Interface mutations in a minibinder against a Rhizobacter antitoxin domain

A glutamate on a strand of the target, flanked in the starting model by binder arginines, marks a site that otherwise offers mainly hydrophobic and basic side chains. The target is an antitoxin Xre/MbcA/ParS-like toxin-binding domain-containing protein from an unclassified Rhizobacter, and the binder is a helical protein of 79 residues. All structures and binding outcomes here are predicted rather than measured.

Target sequence: MQAQAAPAVTRSREAGLPMPHDVHPWNAPGQDVGLVIDRDRQFVQMLRHYRESGGLARGDEVVERLTQCGGRGVPTLARQIVERSVLSFEWRGELWLPMFQFERTDMALKAGPQQVASELASAFDAWNTAFWFVQPNPWLKGRMPVDVINTELAEVIQAARTDRFVAAG

Starting binder: NPLLDFAFAYVERAYRIVKGSNPDFVEAAEYLLGKLEEARRNGVDVEAVRDILRLARILLSYHKAYVGPERFEELVRAN

The predicted pose of the binder on its target:
Amino acid sequence: MQAQAAPAVTRSREAGLPMPHDVHPWNAPGQDVGLVIDRDRQFVQMLRHYRESGGLARGDEVVERLTQCGGRGVPTLARQIVERSVLSFEWRGELWLPMFQFERTDMALKAGPQQVASELASAFDAWNTAFWFVQPNPWLKGRMPVDVINTELAEVIQAARTDRFVAAG
Amino acid sequence: NPLLDFAFAYVERAYRIVKGSNPDFVEAAEYLLGKLEEARRNGVDVEAVRDILRLARILLSYHKAYVGPERFEELVRAN
Repeated sequence: MQAQAAPAVTRSREAGLPMPHDVHPWNAPGQDVGLVIDRDRQFVQMLRHYRESGGLARGDEVVERLTQCGGRGVPTLARQIVERSVLSFEWRGELWLPMFQFERTDMALKAGPQQVASELASAFDAWNTAFWFVQPNPWLKGRMPVDVINTELAEVIQAARTDRFVAAG
Repeated sequence: NPLLDFAFAYVERAYRIVKGSNPDFVEAAEYLLGKLEEARRNGVDVEAVRDILRLARILLSYHKAYVGPERFEELVRAN
């Protein structure tokens, strides 16, 4: 019996709402141990490389800041994620967001980061998009996109278009 | 569609767990249910349904932090 729902519900009386097998992580095909280790290494790199642009925040921290700005933090963030208007990724069951995409005074989403992410979306998942922003980029003279997006948006958009075409092959 | 059936059961349960609590959690759960209804009517996008499931799990995690673990376990047991 499924815990509570199917005919007279439930597979036993165990309180089993949080199942260990939840929605698949945003991983490359094959989802093996080697891929998980590579994601952990990439997360540490992202923590380091995002630091000077505002860092990475957990989803609950973003919810709190949205609420402090007079909004309804939880539903606002949920809409932004489902509608793909904000860049977010999951690491080890936690929701994480690069903070450079927000105006800190009111937590409004910046248009530039969304424009760049949308150029990548057909070839890059959310994890790879977040990672892309903090990799040295040959089209940007070896600079990371996150470091120059505020002053050279057109160049960052073009770099994203080029890398999308290269990834699509 | 087995994935969609599972997603409805999961999100409906999440809604019952958060119902009567903070209106923000209720609004988020209702939004996710609405998106699942759209998927039922318009055809299943597997990745969209997986996103909704992830958000429902995260919503429950935030609700647990909001009400405290003891109260959360009571709500899970009752629903």

Binder helix 2 lies along target V74, P75, R79 and V82, with its D24 and E27 forming salt bridges to target R72. On helix 3, binder R54 and R57 pair with the strand glutamate, E90, while L55 and I58 meet target I81 and L95, respectively. Binder Y62 rests against target G59, D60 and V63. Each variant is made from the current lead, the best design so far, and compared with it.

1. With L60->V, predicted binding comes out weaker than for the starting design. Binder L60, on helix 3, has no stable target contact, and valine only grazes target G16 as the pose shifts. A beta-branched residue may suit the helix less well. Leucine is retained.

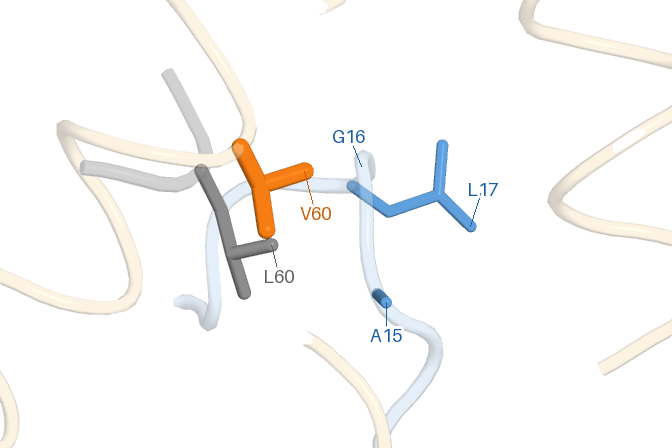
Binder L60->V, with the old side chain in gray, the new one in orange, and target A15, G16 and L17 in blue. These views use one predicted model apiece and draw its polar contacts as dashes; the text counts only contacts that most of the models share.

2. The computed binding verdict on D24->S/R50->L is much worsened. Binder D24 lies against target P75 and pairs with R72, whereas binder R50 has no regular partner. The variant cannot be placed reliably and is dropped. Losing the acid is a plausible cause, but the mutations are not tested separately.

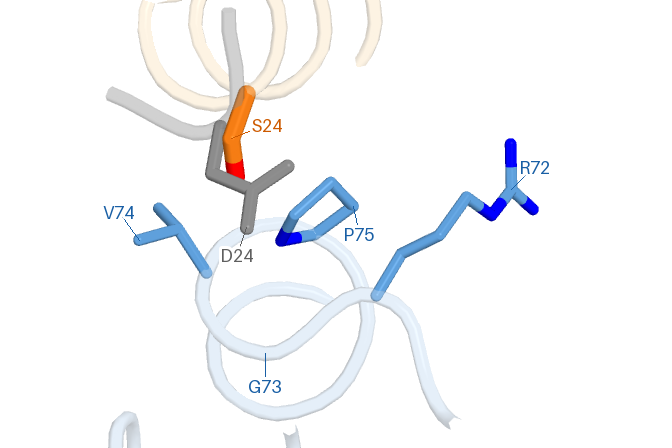
Binder D24->S beside target R72, V74 and P75.

3. In essence, R13->K/I58->R pushes predicted binding sharply downward. Binder R13 only brushes target G16 and L17, while binder I58 sits against target L95. No dependable pose remains. A long, charged side chain may fit poorly beside that leucine, although a contribution from position 13 cannot be excluded. Neither mutation is kept.

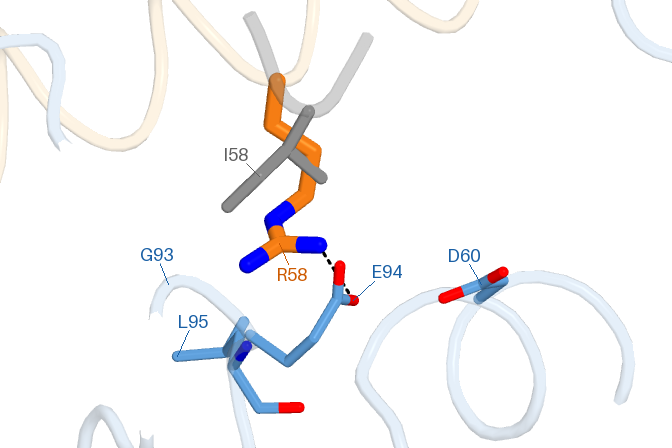
Binder I58->R near target D60, G93, E94 and L95.

4. It would seem that A28->S leaves modelled affinity far lower. The methyl group of binder A28 rests on the ring of target P75, and with serine the model finds no convincing arrangement. The added hydroxyl may be costly to bury on this nonpolar surface. Alanine stays.

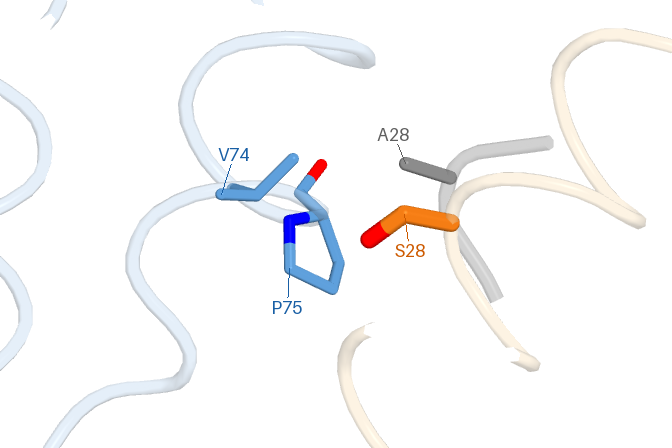
Binder A28->S facing target V74 and P75.

5. H63->N, within binder helix 3, strongly favors predicted binding. Neither histidine nor asparagine makes a lasting target contact here. Elsewhere, binder L55 gains packing against target A78, and binder Y62 loses its contact with target G59. The helix may settle differently, but the contacts do not explain so large a gain. This variant becomes the current lead.

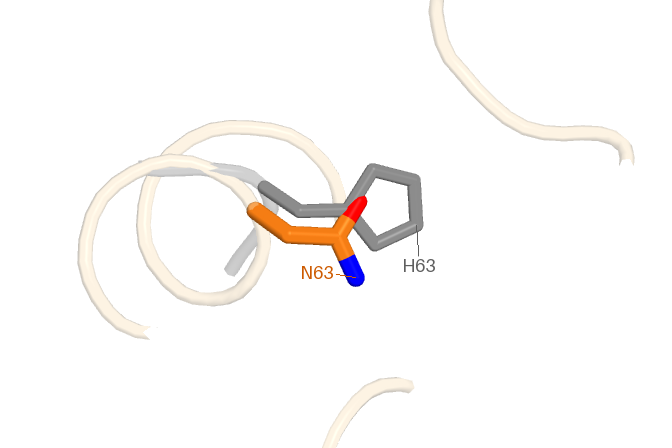
Binder H63->N, with no target residue near enough to be drawn.

6. With R57->V, computed binding comes out far weaker than for the current lead. Binder R57 forms a salt bridge with target E90 and a hydrogen bond to the backbone of G93. Valine can make neither, and lies against target W26 in a shifted pose where binder Y62 meets target V63. This packing apparently cannot replace the polar interactions, and arginine is retained.

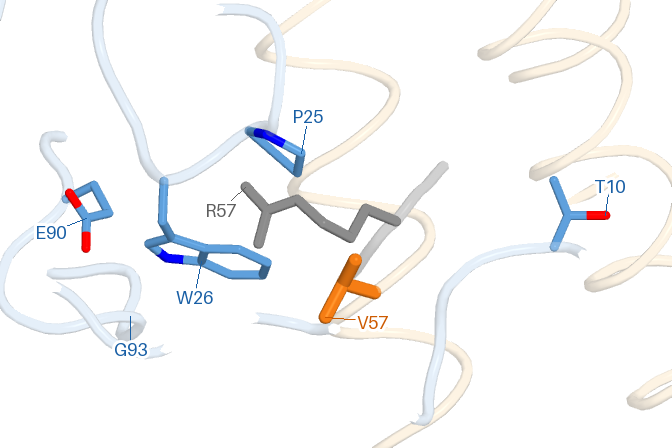
Binder R57->V among target P25, W26, E90 and G93.

7. For F6->Y/I58->H, the predicted binding verdict is worsened. On helix 1, binder position 6 trades a glancing contact with target R11 for one with P18. Binder H58 keeps the isoleucine's contact with target L95, adds packing against E94 and hydrogen-bonds to E90. However, the pose moves, bringing binder Y62 onto target G59 and breaking the salt bridge from binder D24 to target R72. That loss may outweigh the gains, though neither mutation can be singled out. Both are discarded.

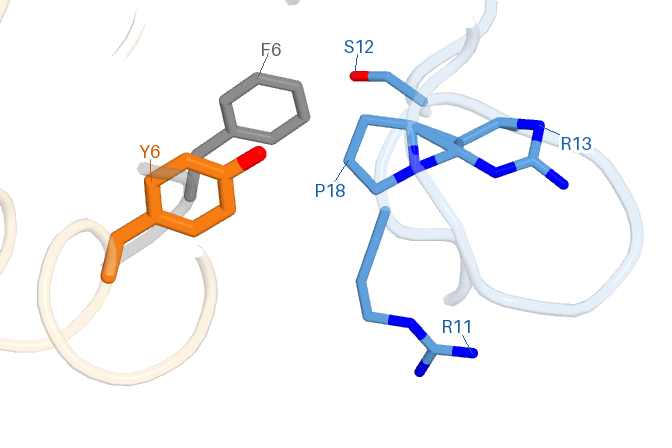
Binder F6->Y near target R11, R13 and P18.

8. N22->K pushes expected binding steeply downward. This binder loop position has no persistent target contact as either asparagine or lysine, so contacts do not explain the result. The pose changes, perhaps because asparagine helps shape the turn into helix 2. The current lead stands.

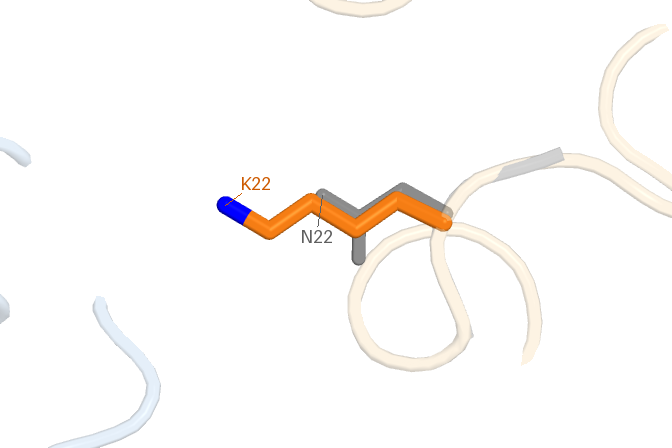
Binder N22->K, with the old binder laid onto the new pose and no target residue close enough to draw.

9. It would seem that K64->E leaves predicted affinity much lower. Binder K64 has no steady partner, while the glutamate forms a salt bridge with target R13, and binder L60 comes to rest on target L17. The charge reversal may draw helix 3 toward the target's N-terminal segment and into a less favorable pose. It is not carried forward.

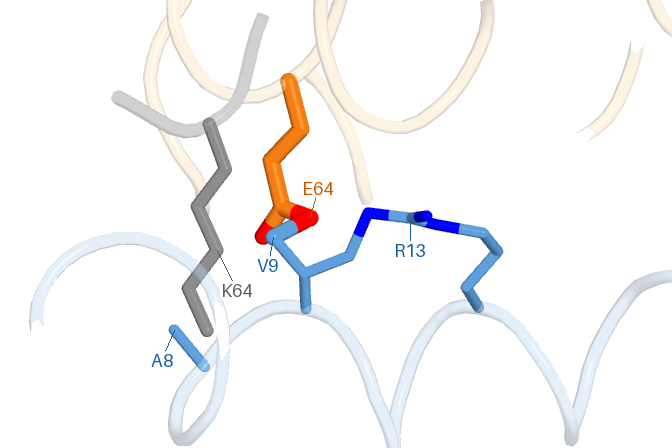
Binder K64->E alongside target A8, V9 and R13.

10. R57->Y, within the binding region, strongly disfavors modelled binding. Tyrosine lies against target P25 and W26, giving up the arginine's bonds to target E90 and G93. Binder R54 also gains contact with target W26, and binder Y62 with target G59. As with valine, extra packing seems a poor substitute for the guanidinium group, and the mutation is rejected.

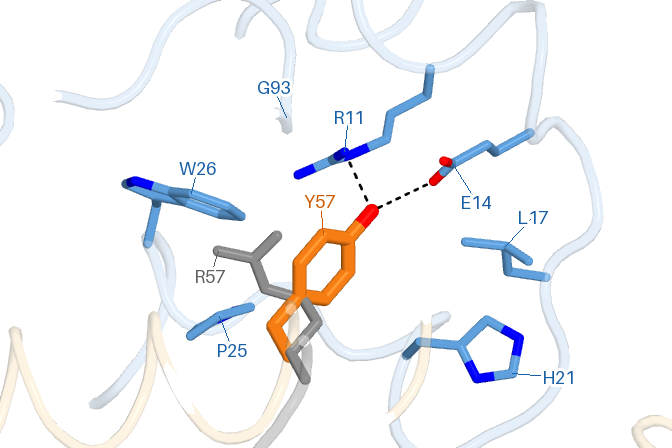
Binder R57->Y with target H21, P25, W26 and G93.

11. With F25->Y, predicted binding comes out about equal to that of the current lead. Either ring at this helix 2 position sits against target V74, although the pose shifts. The contact probably depends on the aromatic surface, with the hydroxyl adding little. The current lead keeps phenylalanine.

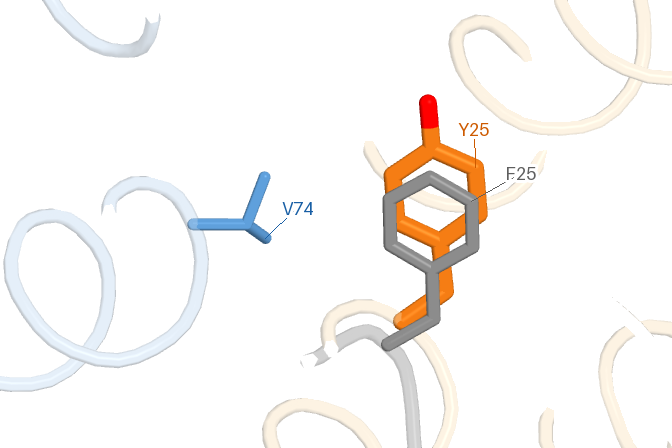
Binder F25->Y next to target V74.

12. The computed verdict on R57->K is that binding is greatly worsened. Lysine preserves the charge, yet in the altered pose it only skims target E90, with no salt bridge and no hydrogen bond to target G93. Charge alone thus appears insufficient, and the reach and hydrogen-bonding geometry of arginine probably matter. Binder R57 stays.

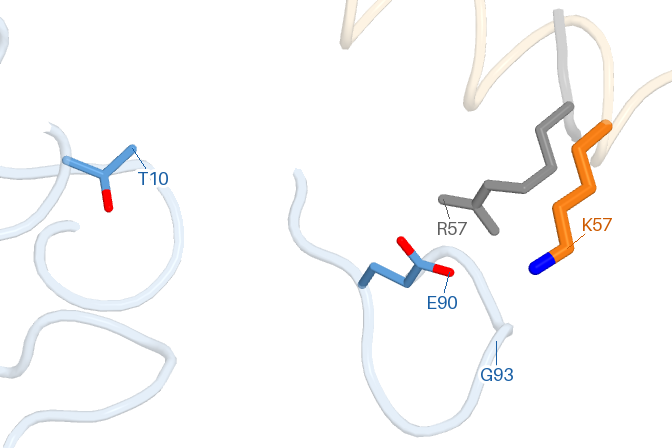
Binder R57->K near target T10, E90 and G93.

13. Taken together, L32->V/L53->R pushes predicted binding far downward. Binder L32 has only marginal contact with target V82, and binder L53 has no consistent contact. The variant has no reliable docked position. These leucines may support the binder's own helical bundle, but their separate effects are unknown. Both are retained.

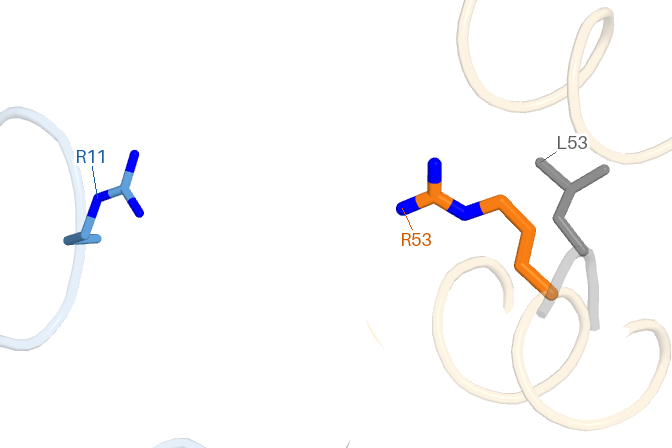
Binder L53->R beside target R11.

14. It appears that D24->A leaves computed affinity far lower. Alanine removes the carboxylate that pairs with target R72 and shortens a side chain lying against target P75, and no credible pose results. This single mutation agrees with the earlier serine-containing variant in suggesting that aspartate helps seat helix 2. The current lead is unchanged.

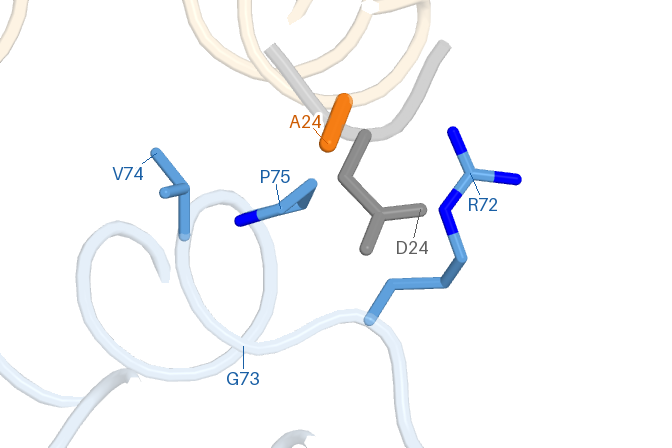
Binder D24->A with target R72, G73, V74 and P75.

15. R57->E, within the binding region, heavily disfavors predicted binding. An acid replaces the arginine that bonds to target E90 and G93, and the complex can no longer be modelled with confidence. Glutamate cannot donate the hydrogen bond to the backbone and is probably also repelled by target E90. The variant is dropped.

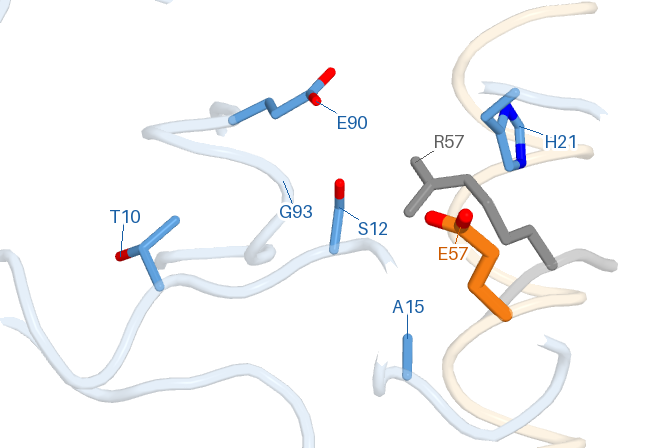
Binder R57->E near target H21, E90 and G93.

16. With A48->W/R57->K, modelled binding comes out much weaker than for the current lead. Binder A48 scarcely reaches target R84, whereas tryptophan rests on target V82 and hydrogen-bonds to its backbone. In the shifted pose, binder D51, R54 and Y62 gain packing against target I81, L95 and V63, respectively. Lysine, however, loses the arginine's bonds and merely brushes target G93 and E94. Since R57->K alone is very damaging, it could account for this result, leaving the value of tryptophan unresolved. Neither is adopted.

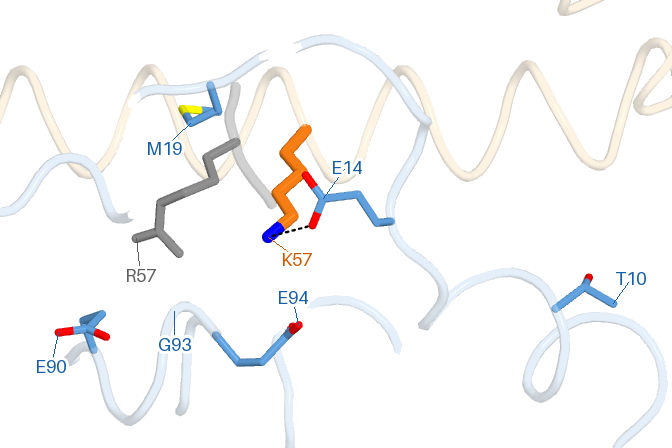
Binder R57->K among target M19, E90, G93 and E94.

17. The predicted binding verdict on Y10->H/Y62->Q is improved. Binder position 10 has no stable target contact before or after. Binder Y62 lies against target D60 and bonds to its backbone; glutamine hydrogen-bonds to D60 and fits against target V63 and V74. As the pose adjusts, binder Y31, D51 and R54 gain packing against target A78, I81 and L95, respectively, while binder R54 and R57 lose their salt bridges to target E90. The slimmer glutamine may allow closer seating, but its effect is not isolated. Both mutations pass into the new current lead.

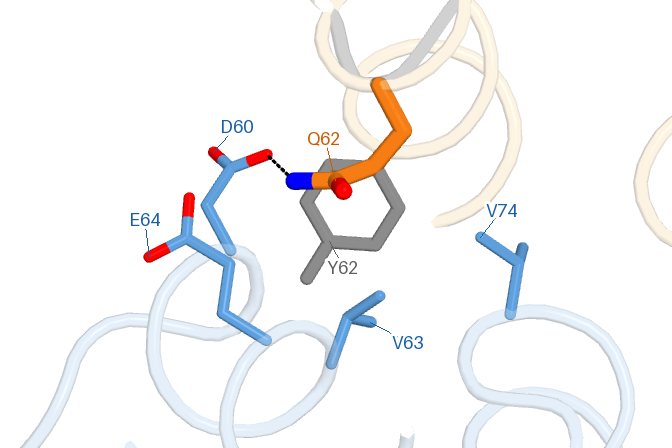
Binder Y62->Q with target D60, V63, E64 and V74, the old binder being laid onto the new pose.

18. L55->K pushes expected binding sharply downward. In the current lead, binder L55 occupies a hydrophobic patch formed by target L77, A78, I81 and L95. Lysine yields no trustworthy pose, probably because its charge would be buried without a partner. Leucine is kept.

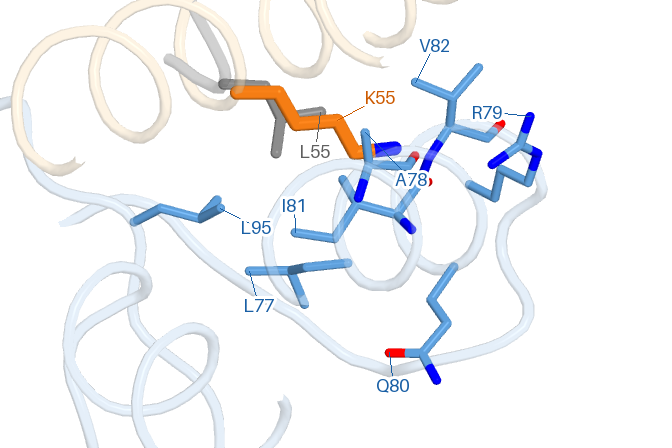
Binder L55->K among target L77, A78, I81 and L95, with the variant laid onto the earlier design's pose.

The best design overall is variant 17, carrying Y10->H/Y62->Q/H63->N. It is predicted to bind far better than the starting design, with a confidently modelled interface.

Final binder: NPLLDFAFAHVERAYRIVKGSNPDFVEAAEYLLGKLEEARRNGVDVEAVRDILRLARILLSQNKAYVGPERFEELVRAN

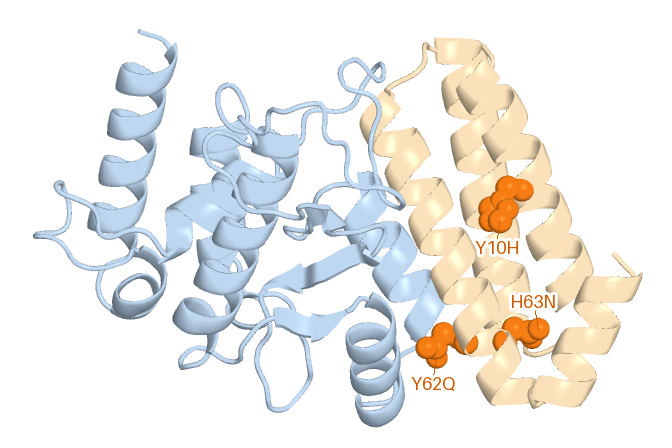
The final complex, with the target in pale blue, the binder in pale orange and side chains that differ from the start as orange spheres.

Against this target, the predictions favor a nonpolar centre with specific polar groups around it. On binder helix 2, this means aspartate at 24 beside target R72, a small nonpolar alanine at 28 against target V74 and P75, and a ring at 25, where phenylalanine and tyrosine serve about equally. Binder E27 pairs with target R72 and R79, and binder Y31 covers target A78, R79 and V82, although neither position is varied.

On binder helix 3, the predictions favor leucine at 55 in the hydrophobic patch and arginine at 57. The arginine's hydrogen bond to the backbone of target G93 may matter more than its salt bridge, since the best design keeps only the former. Isoleucine at 58 and glutamine at 62, both beside target D60, are supported only by paired mutations. Asparagine is preferred to the alternatives tried at binder positions 22 and 63, despite making no steady contact. The changes to avoid are placing polar or charged groups on the nonpolar centre, removing binder D24, and giving up binder R57 in exchange for additional packing.